# A helical minibinder on an SseB-like protein

The starting design was a 65-residue minibinder that laid its first two helices against a type III secretion system SseB-like protein from Salana multivorans. Every structure and outcome here came from prediction, and no affinity was measured.

The target: MSTGPSVPHDHDEIDDGAEELTPAEELALQAAWQDAFRLEDWIFIARGVGDQVTPLAFETPEGGVIAVFTSKELALEFGLAIGLPEEEAGFQLAIPRTSCVEWLLQFVDDGVSAAVLDPGTTDAAVMLAALPHVEQLALAAADDAPGEGATGEES

The starting binder: SFPRFRGALLEAVLAMADEPLSEEEIYRRKINFLRYQLRRRGARDPEAAEAIRREIAEVERRYRQ

Predicted starting complex, target first:
């Protein structure tokens, strides 16, 4: 017996005109975030002055999105590509990776819902609320999680 | 689980302007950002490169009409 209509709109495969990620793309995004959790620092383009410096973020219909960069060079190139002057694109924060999840979660109260890793290059996005889980998965993979290149590795 | 932000990112980048942009400046920023994406992403993903080239051509077509 059916438990109700399957789709209130037209089709299950019709989301909003945006393309679904393929399985390969999902794996690439997952791997990109796992690699990000191996870095010592995450890079942000700094916006604002004085005590009110915040990371560059974009407004979308789903909320704000913070840009996270895996290198200073990618941050600089992206900032220039979006039209920031060189001095602004080079004004950057390097925040220890171990502090980033807690720091980024503070922006949820400001209407930021997601972070995007290396926008324009990788474009790997994650909901801020999911970052603690993604961090746990990355740490488990580094500690020889079952089935992950762990055979015979003890360290 | 991972959302796609590619289209939303371009529109959000354009909305960052402090002042209203002319149609020419909007066009220039769209093309510049798409070329950046092509340079960075296209080296790793030929299908993405082709899609980005098509989008550049479409933006150019719309602007010149």

On binder helix 1, Leu9, Ala12, Val13 and Met16 gathered around the target's Phe58. On helix 2, Phe33 and Tyr36 met the target's Phe78, while Arg40 and Arg41 paired with its Glu77 and Asp123. Each round made replacements in the best binder so far, the parent, and was judged against it.

## Helix 1 and the surface around target Phe58

Round 1 made L9N/M16E/R41L. Leu9 had rested on target Phe58 and Pro119, Met16 on Leu56, Phe58 and Ile82, and Arg41 had paired with Asp123. The result was a large predicted loss, with no reliable placement of the binder. Polar groups facing a greasy patch probably cost something, as might the removed charge.

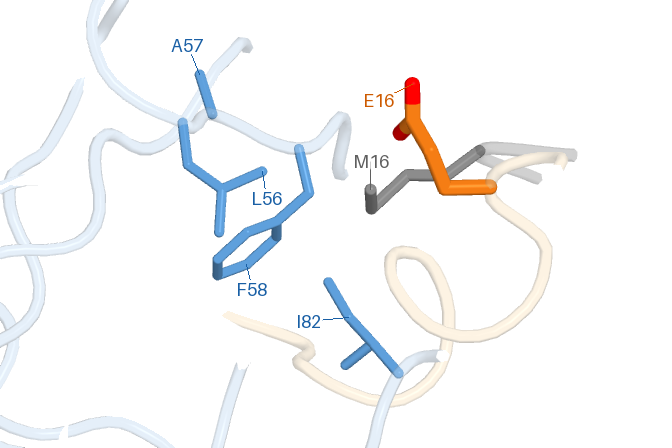
M16E near target Leu56, Phe58 and Ile82, with the old side chain gray, the new one orange and target residues blue. These views use one predicted model apiece and draw its polar contacts as dashes; the text counts only contacts that most of the models share.

Round 2 tried F2L/R4E/L9E. Phe2 had touched target Leu29, Gln30, Trp33 and Val126, Arg4 had bridged to Glu25, and Leu9 had covered Phe58. This was expected to hurt, and the model settled on no pose. One new glutamate may have faced a like charge, and the other a nonpolar surface.

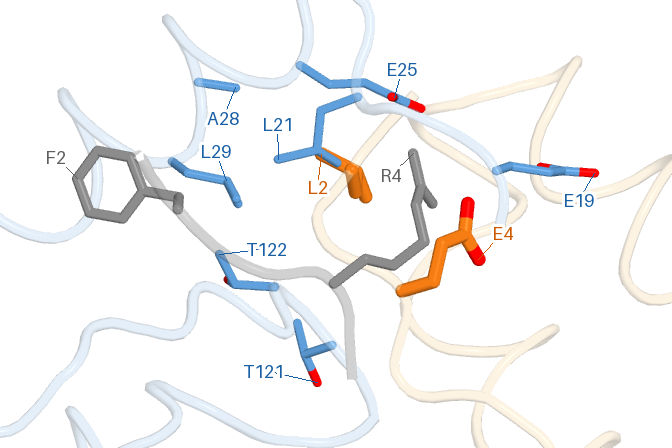
F2L and R4E, overlaid on the parent's pose, near target Glu19, Glu25 and Leu29.

In round 3, F2M/V13Q/Y36F changed Phe2 again, along with Val13, which lay on target Phe58 and Ile82, and Tyr36, which lay across Glu77, Phe78, Ala81 and Gly120. Binding was predicted to diminish sharply. No dependable pose emerged, but a polar glutamine between hydrophobic side chains was a reasonable suspect.

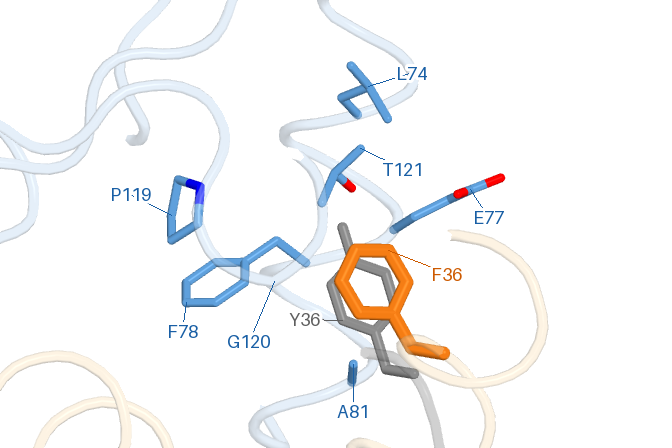
Y36F among target Glu77, Phe78, Ala81 and Gly120.

## Helix 2 and its neighbors at the interface

Round 4 brought S1G/A8V/Q37W. Ser1 had grazed target Glu26, Ala8 had met Thr60, and Gln37 had leaned on Gly120. By the model, this variant was far less likely to bind, and its position was uncertain. Tryptophan may have been too bulky so near the target's backbone.

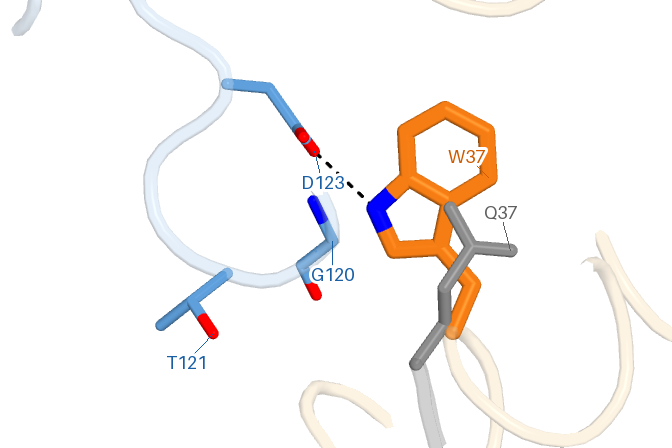
Q37W beside target Gly120, Thr121 and Asp123.

Round 5 was F2L/R39Q/R40E. Besides Phe2 near target Trp33, it altered Arg39, which brushed target Glu77, and Arg40, which paired with that glutamate and hydrogen-bonded to Thr121. The set was predicted to be very harmful and gave no trustworthy pose. Reversing the charge opposite Glu77 plausibly contributed.

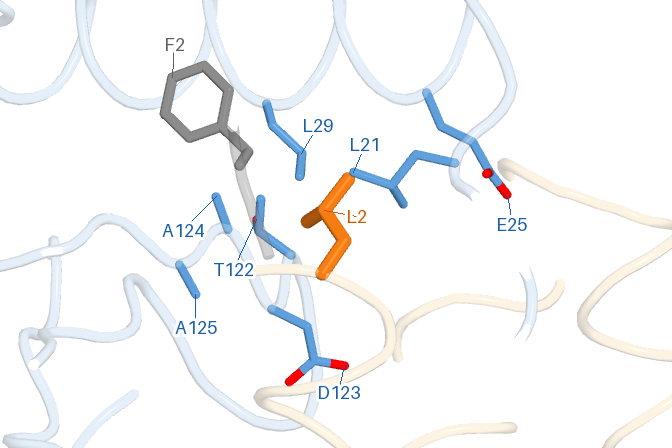
F2L, overlaid on the parent's pose, near target Leu21, Leu29 and Ala125.

Round 6 combined A8M/V13I/N32S. Ala8 had touched target Thr60, Val13 had sat on Phe58 and Ile82, and Asn32 had hydrogen-bonded to the Ala81 backbone. A predicted gain made this the new parent. Met8 reached target Pro61, Ile13 and Ser32 kept their predecessors' partners, and binder Phe5 picked up target Val116. Slightly larger hydrophobic side chains may have filled the interface better, though no replacement was tested alone.

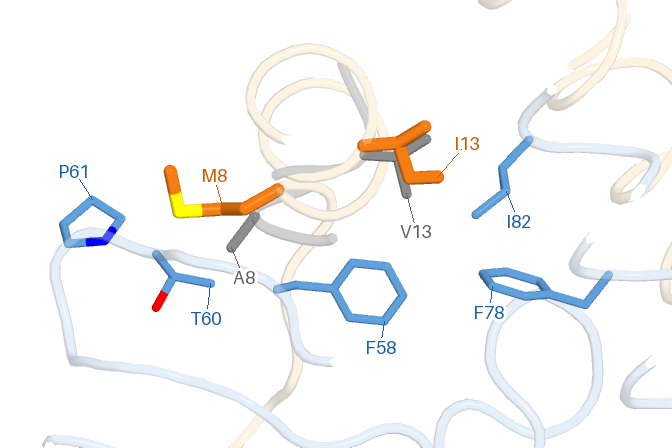
V13I and A8M with target Phe58, Thr60, Pro61 and Ile82.

## The tip of helix 1 and the rim

Round 7 introduced F2K/R4E/R41H. Phe2 had nestled by target Trp33, while Arg4 and Arg41 had formed salt bridges with target Glu25 and Asp123. The combination was expected to hurt. In a shifted pose, Lys2 took over Glu25, Glu4 met target Pro8, and His41 hydrogen-bonded to the backbone of target Gly120 and Thr121. These contacts apparently did not repay those surrendered.

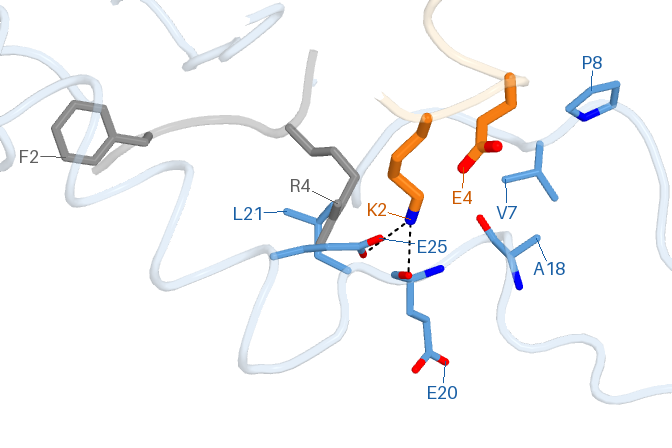
F2K and R4E near target Pro8 and Glu25, with the parent overlaid on the new pose.

Round 8 made F2Y/R29K/R44L. Phe2 had occupied its patch around target Trp33, Arg29 had skimmed target Ala81 through Gly83, and Arg44 had no lasting partner. These were predicted to be harmless but no help, so the parent stayed. Tyr2 kept only target Val126, Lys29 hydrogen-bonded to the Ile82 backbone, and binder Arg4 lost its bond to target Glu20. Perhaps the changes cancelled.

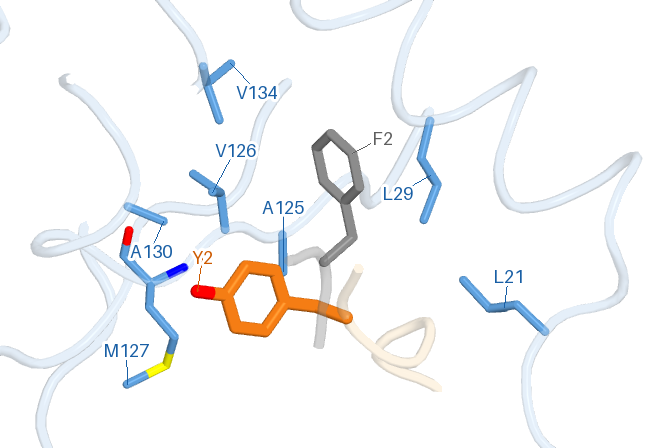
F2Y near target Leu29, Val126 and Val134.

Round 9 tested G7R alone, at a helix 1 glycine with no regular target contact. It was predicted to diminish binding. Arg7 found no partner either, but the binder moved, and its Phe2 left target Leu29, Gln30 and Trp33. The contacts did not explain that movement.

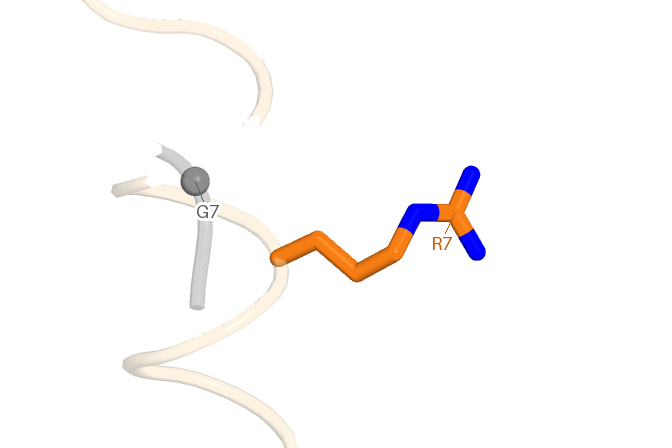
G7R, with no target residue near enough to draw.

Round 10 tried F2V/R6P/Q37F. Phe2 had lain against target Trp33, Arg6 had just reached Glu19, and Gln37 had rested on Gly120. A large predicted loss followed, without a credible pose. Proline could have disturbed helix 1, and phenylalanine could have crowded the target's loop.

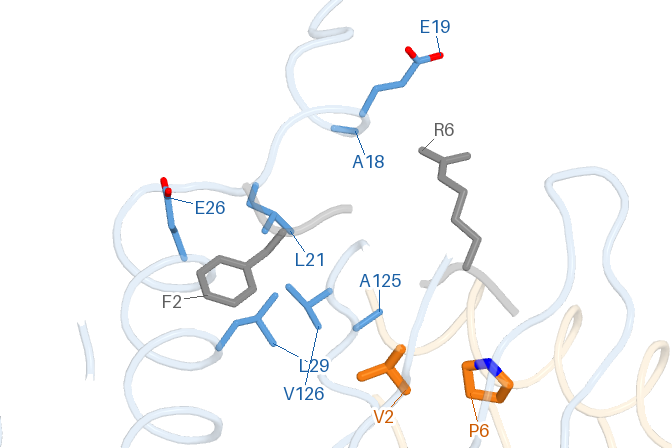
F2V and R6P, overlaid on the parent's pose, near target Glu19, Leu29 and Val126.

## Around the target's Gly120 loop

Round 11 isolated R40F, replacing the arginine that held target Glu77 and Thr121. By the model, the variant was about as likely to bind, and it was not kept. The pose changed, however: Phe40 lay on target Ile95, Pro96, Ser99 and Trp103, and binder Arg4 lost its bridge to target Glu25. New hydrophobic packing may have offset the lost polar contacts.

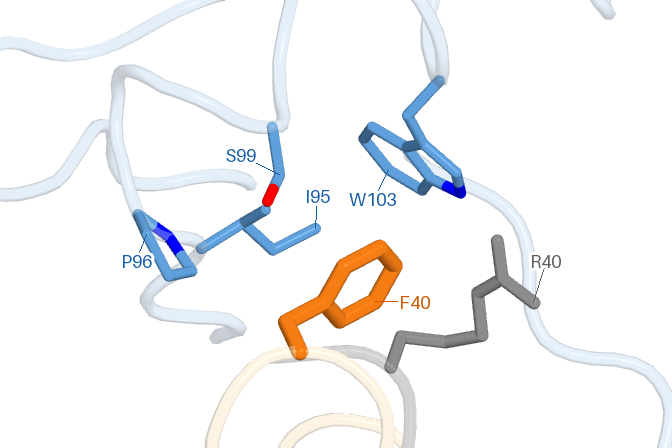
R40F with target Ile95, Pro96, Ser99 and Trp103, the parent overlaid on the new pose.

In round 12 came I13F/Y36H/Q37F. Ile13 had fitted against target Phe58 and Ile82, Tyr36 against Phe78 and its neighbors, and Gln37 against Gly120. These were expected to hurt badly, and the binder could not be placed with confidence. The phenylalanines may have overfilled the interface, while histidine offered less nonpolar surface than tyrosine.

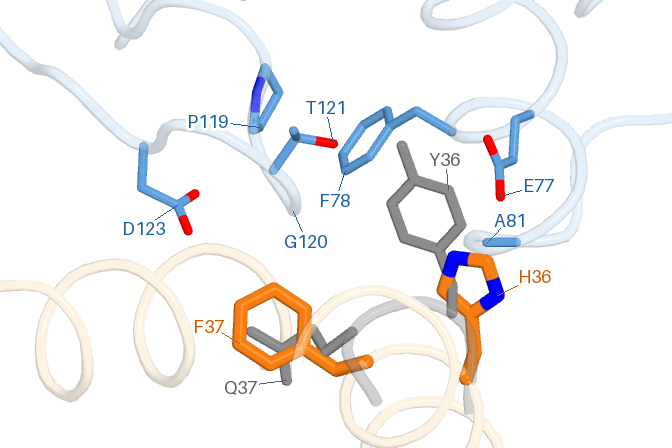
Y36H and Q37F near target Glu77, Phe78 and Gly120.

Round 13 made F2A/Y27F/Q37T. Phe2 had covered the patch by target Trp33, Tyr27 had no steady contact, and Gln37 had touched target Gly120. The set was predicted to boost binding greatly and became the parent. Thr37 both touched Gly120 and hydrogen-bonded to its backbone, while Ala2 and Phe27 had no stable partners. The pose shifted, and binder Pro3 and Arg4 shed contacts. A short hydroxyl side chain probably suited the loop, though freeing the helix tip may also have mattered.

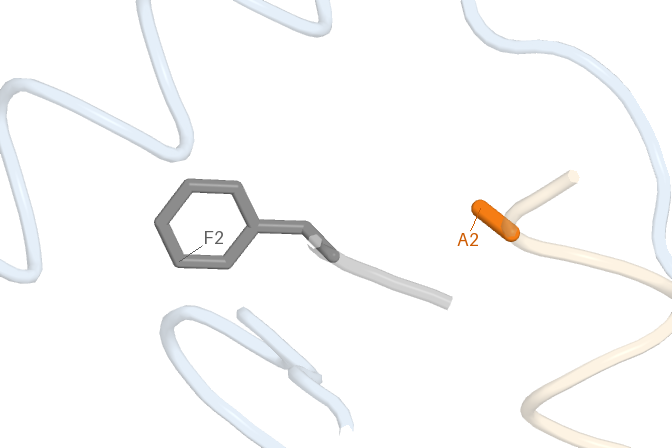
F2A, with the parent overlaid on the new pose and no target residue in drawing range.

## Along and between the contact helices

Round 14 tested F5I, where the ring had lain on target Val116 and Asp123. Predicted binding was essentially unchanged, and the parent stood. Ile5 retained only Asp123, but binder Met8, Leu9 and Met16 gained target Val65, Pro119 and Leu84, respectively, which may have compensated.

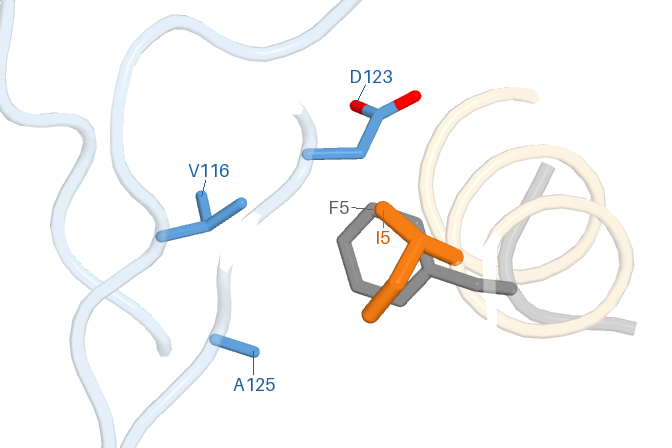
F5I beside target Val116, Asp123 and Ala125.

Round 15 made A17P in the loop after helix 1, where alanine had no persistent target contact. It was predicted to be helpful and was carried forward. Pro17 had no partner either, so contacts offered no explanation. Proline restricts the backbone and may have steadied the loop between the helices.

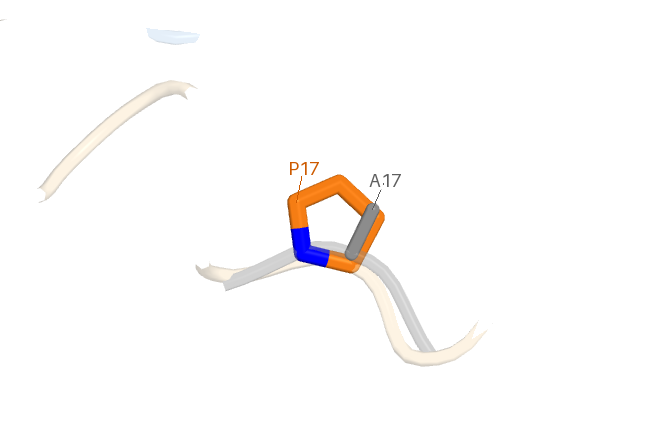
A17P, with no target residue close enough to show.

Round 16 tried R35E/T37S/E55D. Of the old residues, only Thr37 had consistently engaged the target, at Gly120. The outcome was a predicted loss. Yet Ser37 kept the packing and hydrogen bond, and binder Arg41 added a bond to the target's Thr122 backbone. Contacts left the cause unclear; the missing methyl or the added negative charge near an acidic target might have mattered.

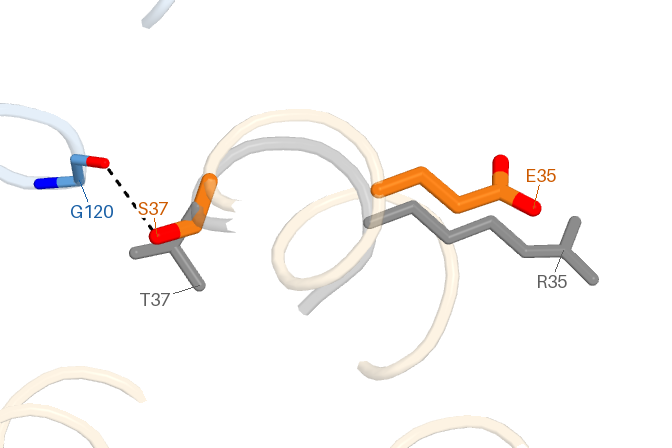
T37S and R35E, with target Gly120.

Round 17 introduced I13L/T37L/R41L. Ile13 had met target Phe58 and Ile82, Thr37 had bonded to Gly120, and Arg41 had paired with Asp123. The model made this variant much less likely to bind and found no convincing pose. Leucine could supply neither a side-chain hydrogen bond nor a salt bridge, a likely handicap at this loop.

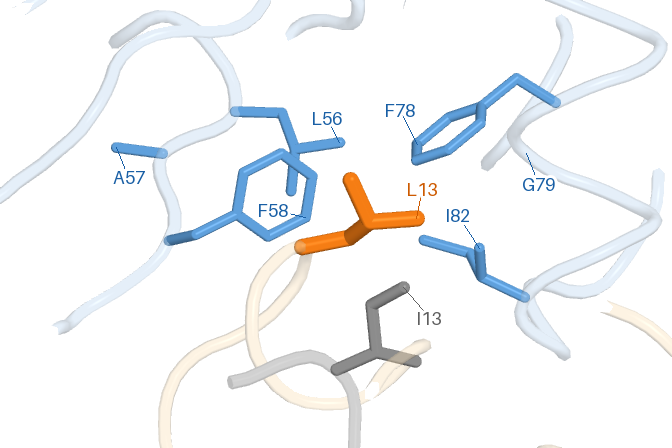
I13L, overlaid on the parent's pose, near target Phe58, Phe78 and Ile82.

Round 18 combined F5L/E23P/T37S. Phe5 had touched target Val116 and Asp123, Glu23 had no regular partner, and Thr37 had held target Gly120. The replacements were predicted to be harmful. Leu5 met target Asp123 and Ala125, Ser37 kept Gly120, and binder Arg4 gained a bridge to target Glu62. Serine had again accompanied a loss, hinting that threonine's methyl mattered, but proline in helix 2 was another candidate.

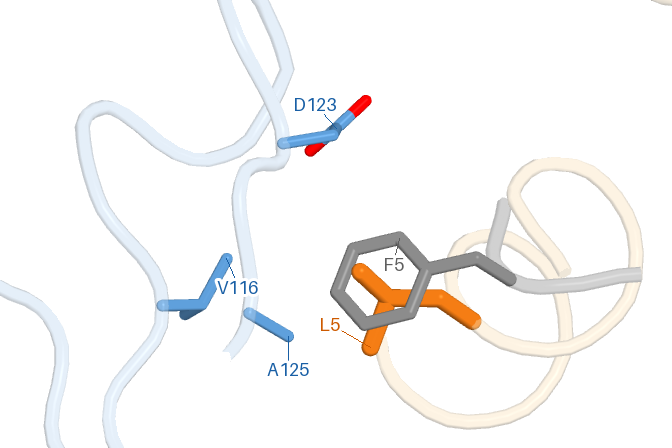
F5L near target Val116, Asp123 and Ala125.

## The whole interface

The best design came from round 15 and carried F2A/A8M/V13I/A17P/Y27F/N32S/Q37T. It had a confidently modelled interface and was predicted to be far more likely to bind than the start.

Its sequence: SAPRFRGMLLEAILAMPDEPLSEEEIFRRKISFLRYTLRRRGARDPEAAEAIRREIAEVERRYRQ

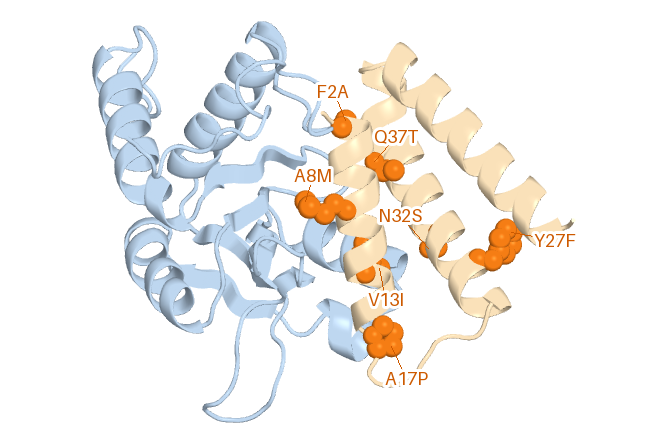
The final complex, with the target pale blue, the binder pale orange and side chains that differ from the start as orange spheres.

The predictions favored a hydrophobic face over target Phe58, Phe78 and Ile82, supplied by binder Leu9, Ala12, Ile13, Met16, Phe33 and Tyr36. Position 13 accommodated beta-branched valine or isoleucine, whereas glutamine, phenylalanine and leucine each appeared in large predicted losses.

Around that face, they favored small hydroxyl side chains reaching the target's backbone, Ser32 to Ala81 and Thr37 to Gly120, and arginines facing its acids, Arg39 to Glu77 and Arg41 to Asp123. Binder Pro17 was expected to help without steady contact, and the ring at position 2 was dispensable.

They disfavored polar residues at binder positions 9, 13 and 16, bulky hydrophobic ones at 37, glutamate at 4 or 40, and removal of Arg41. Those warnings all came from combined replacements, so each remained an inference.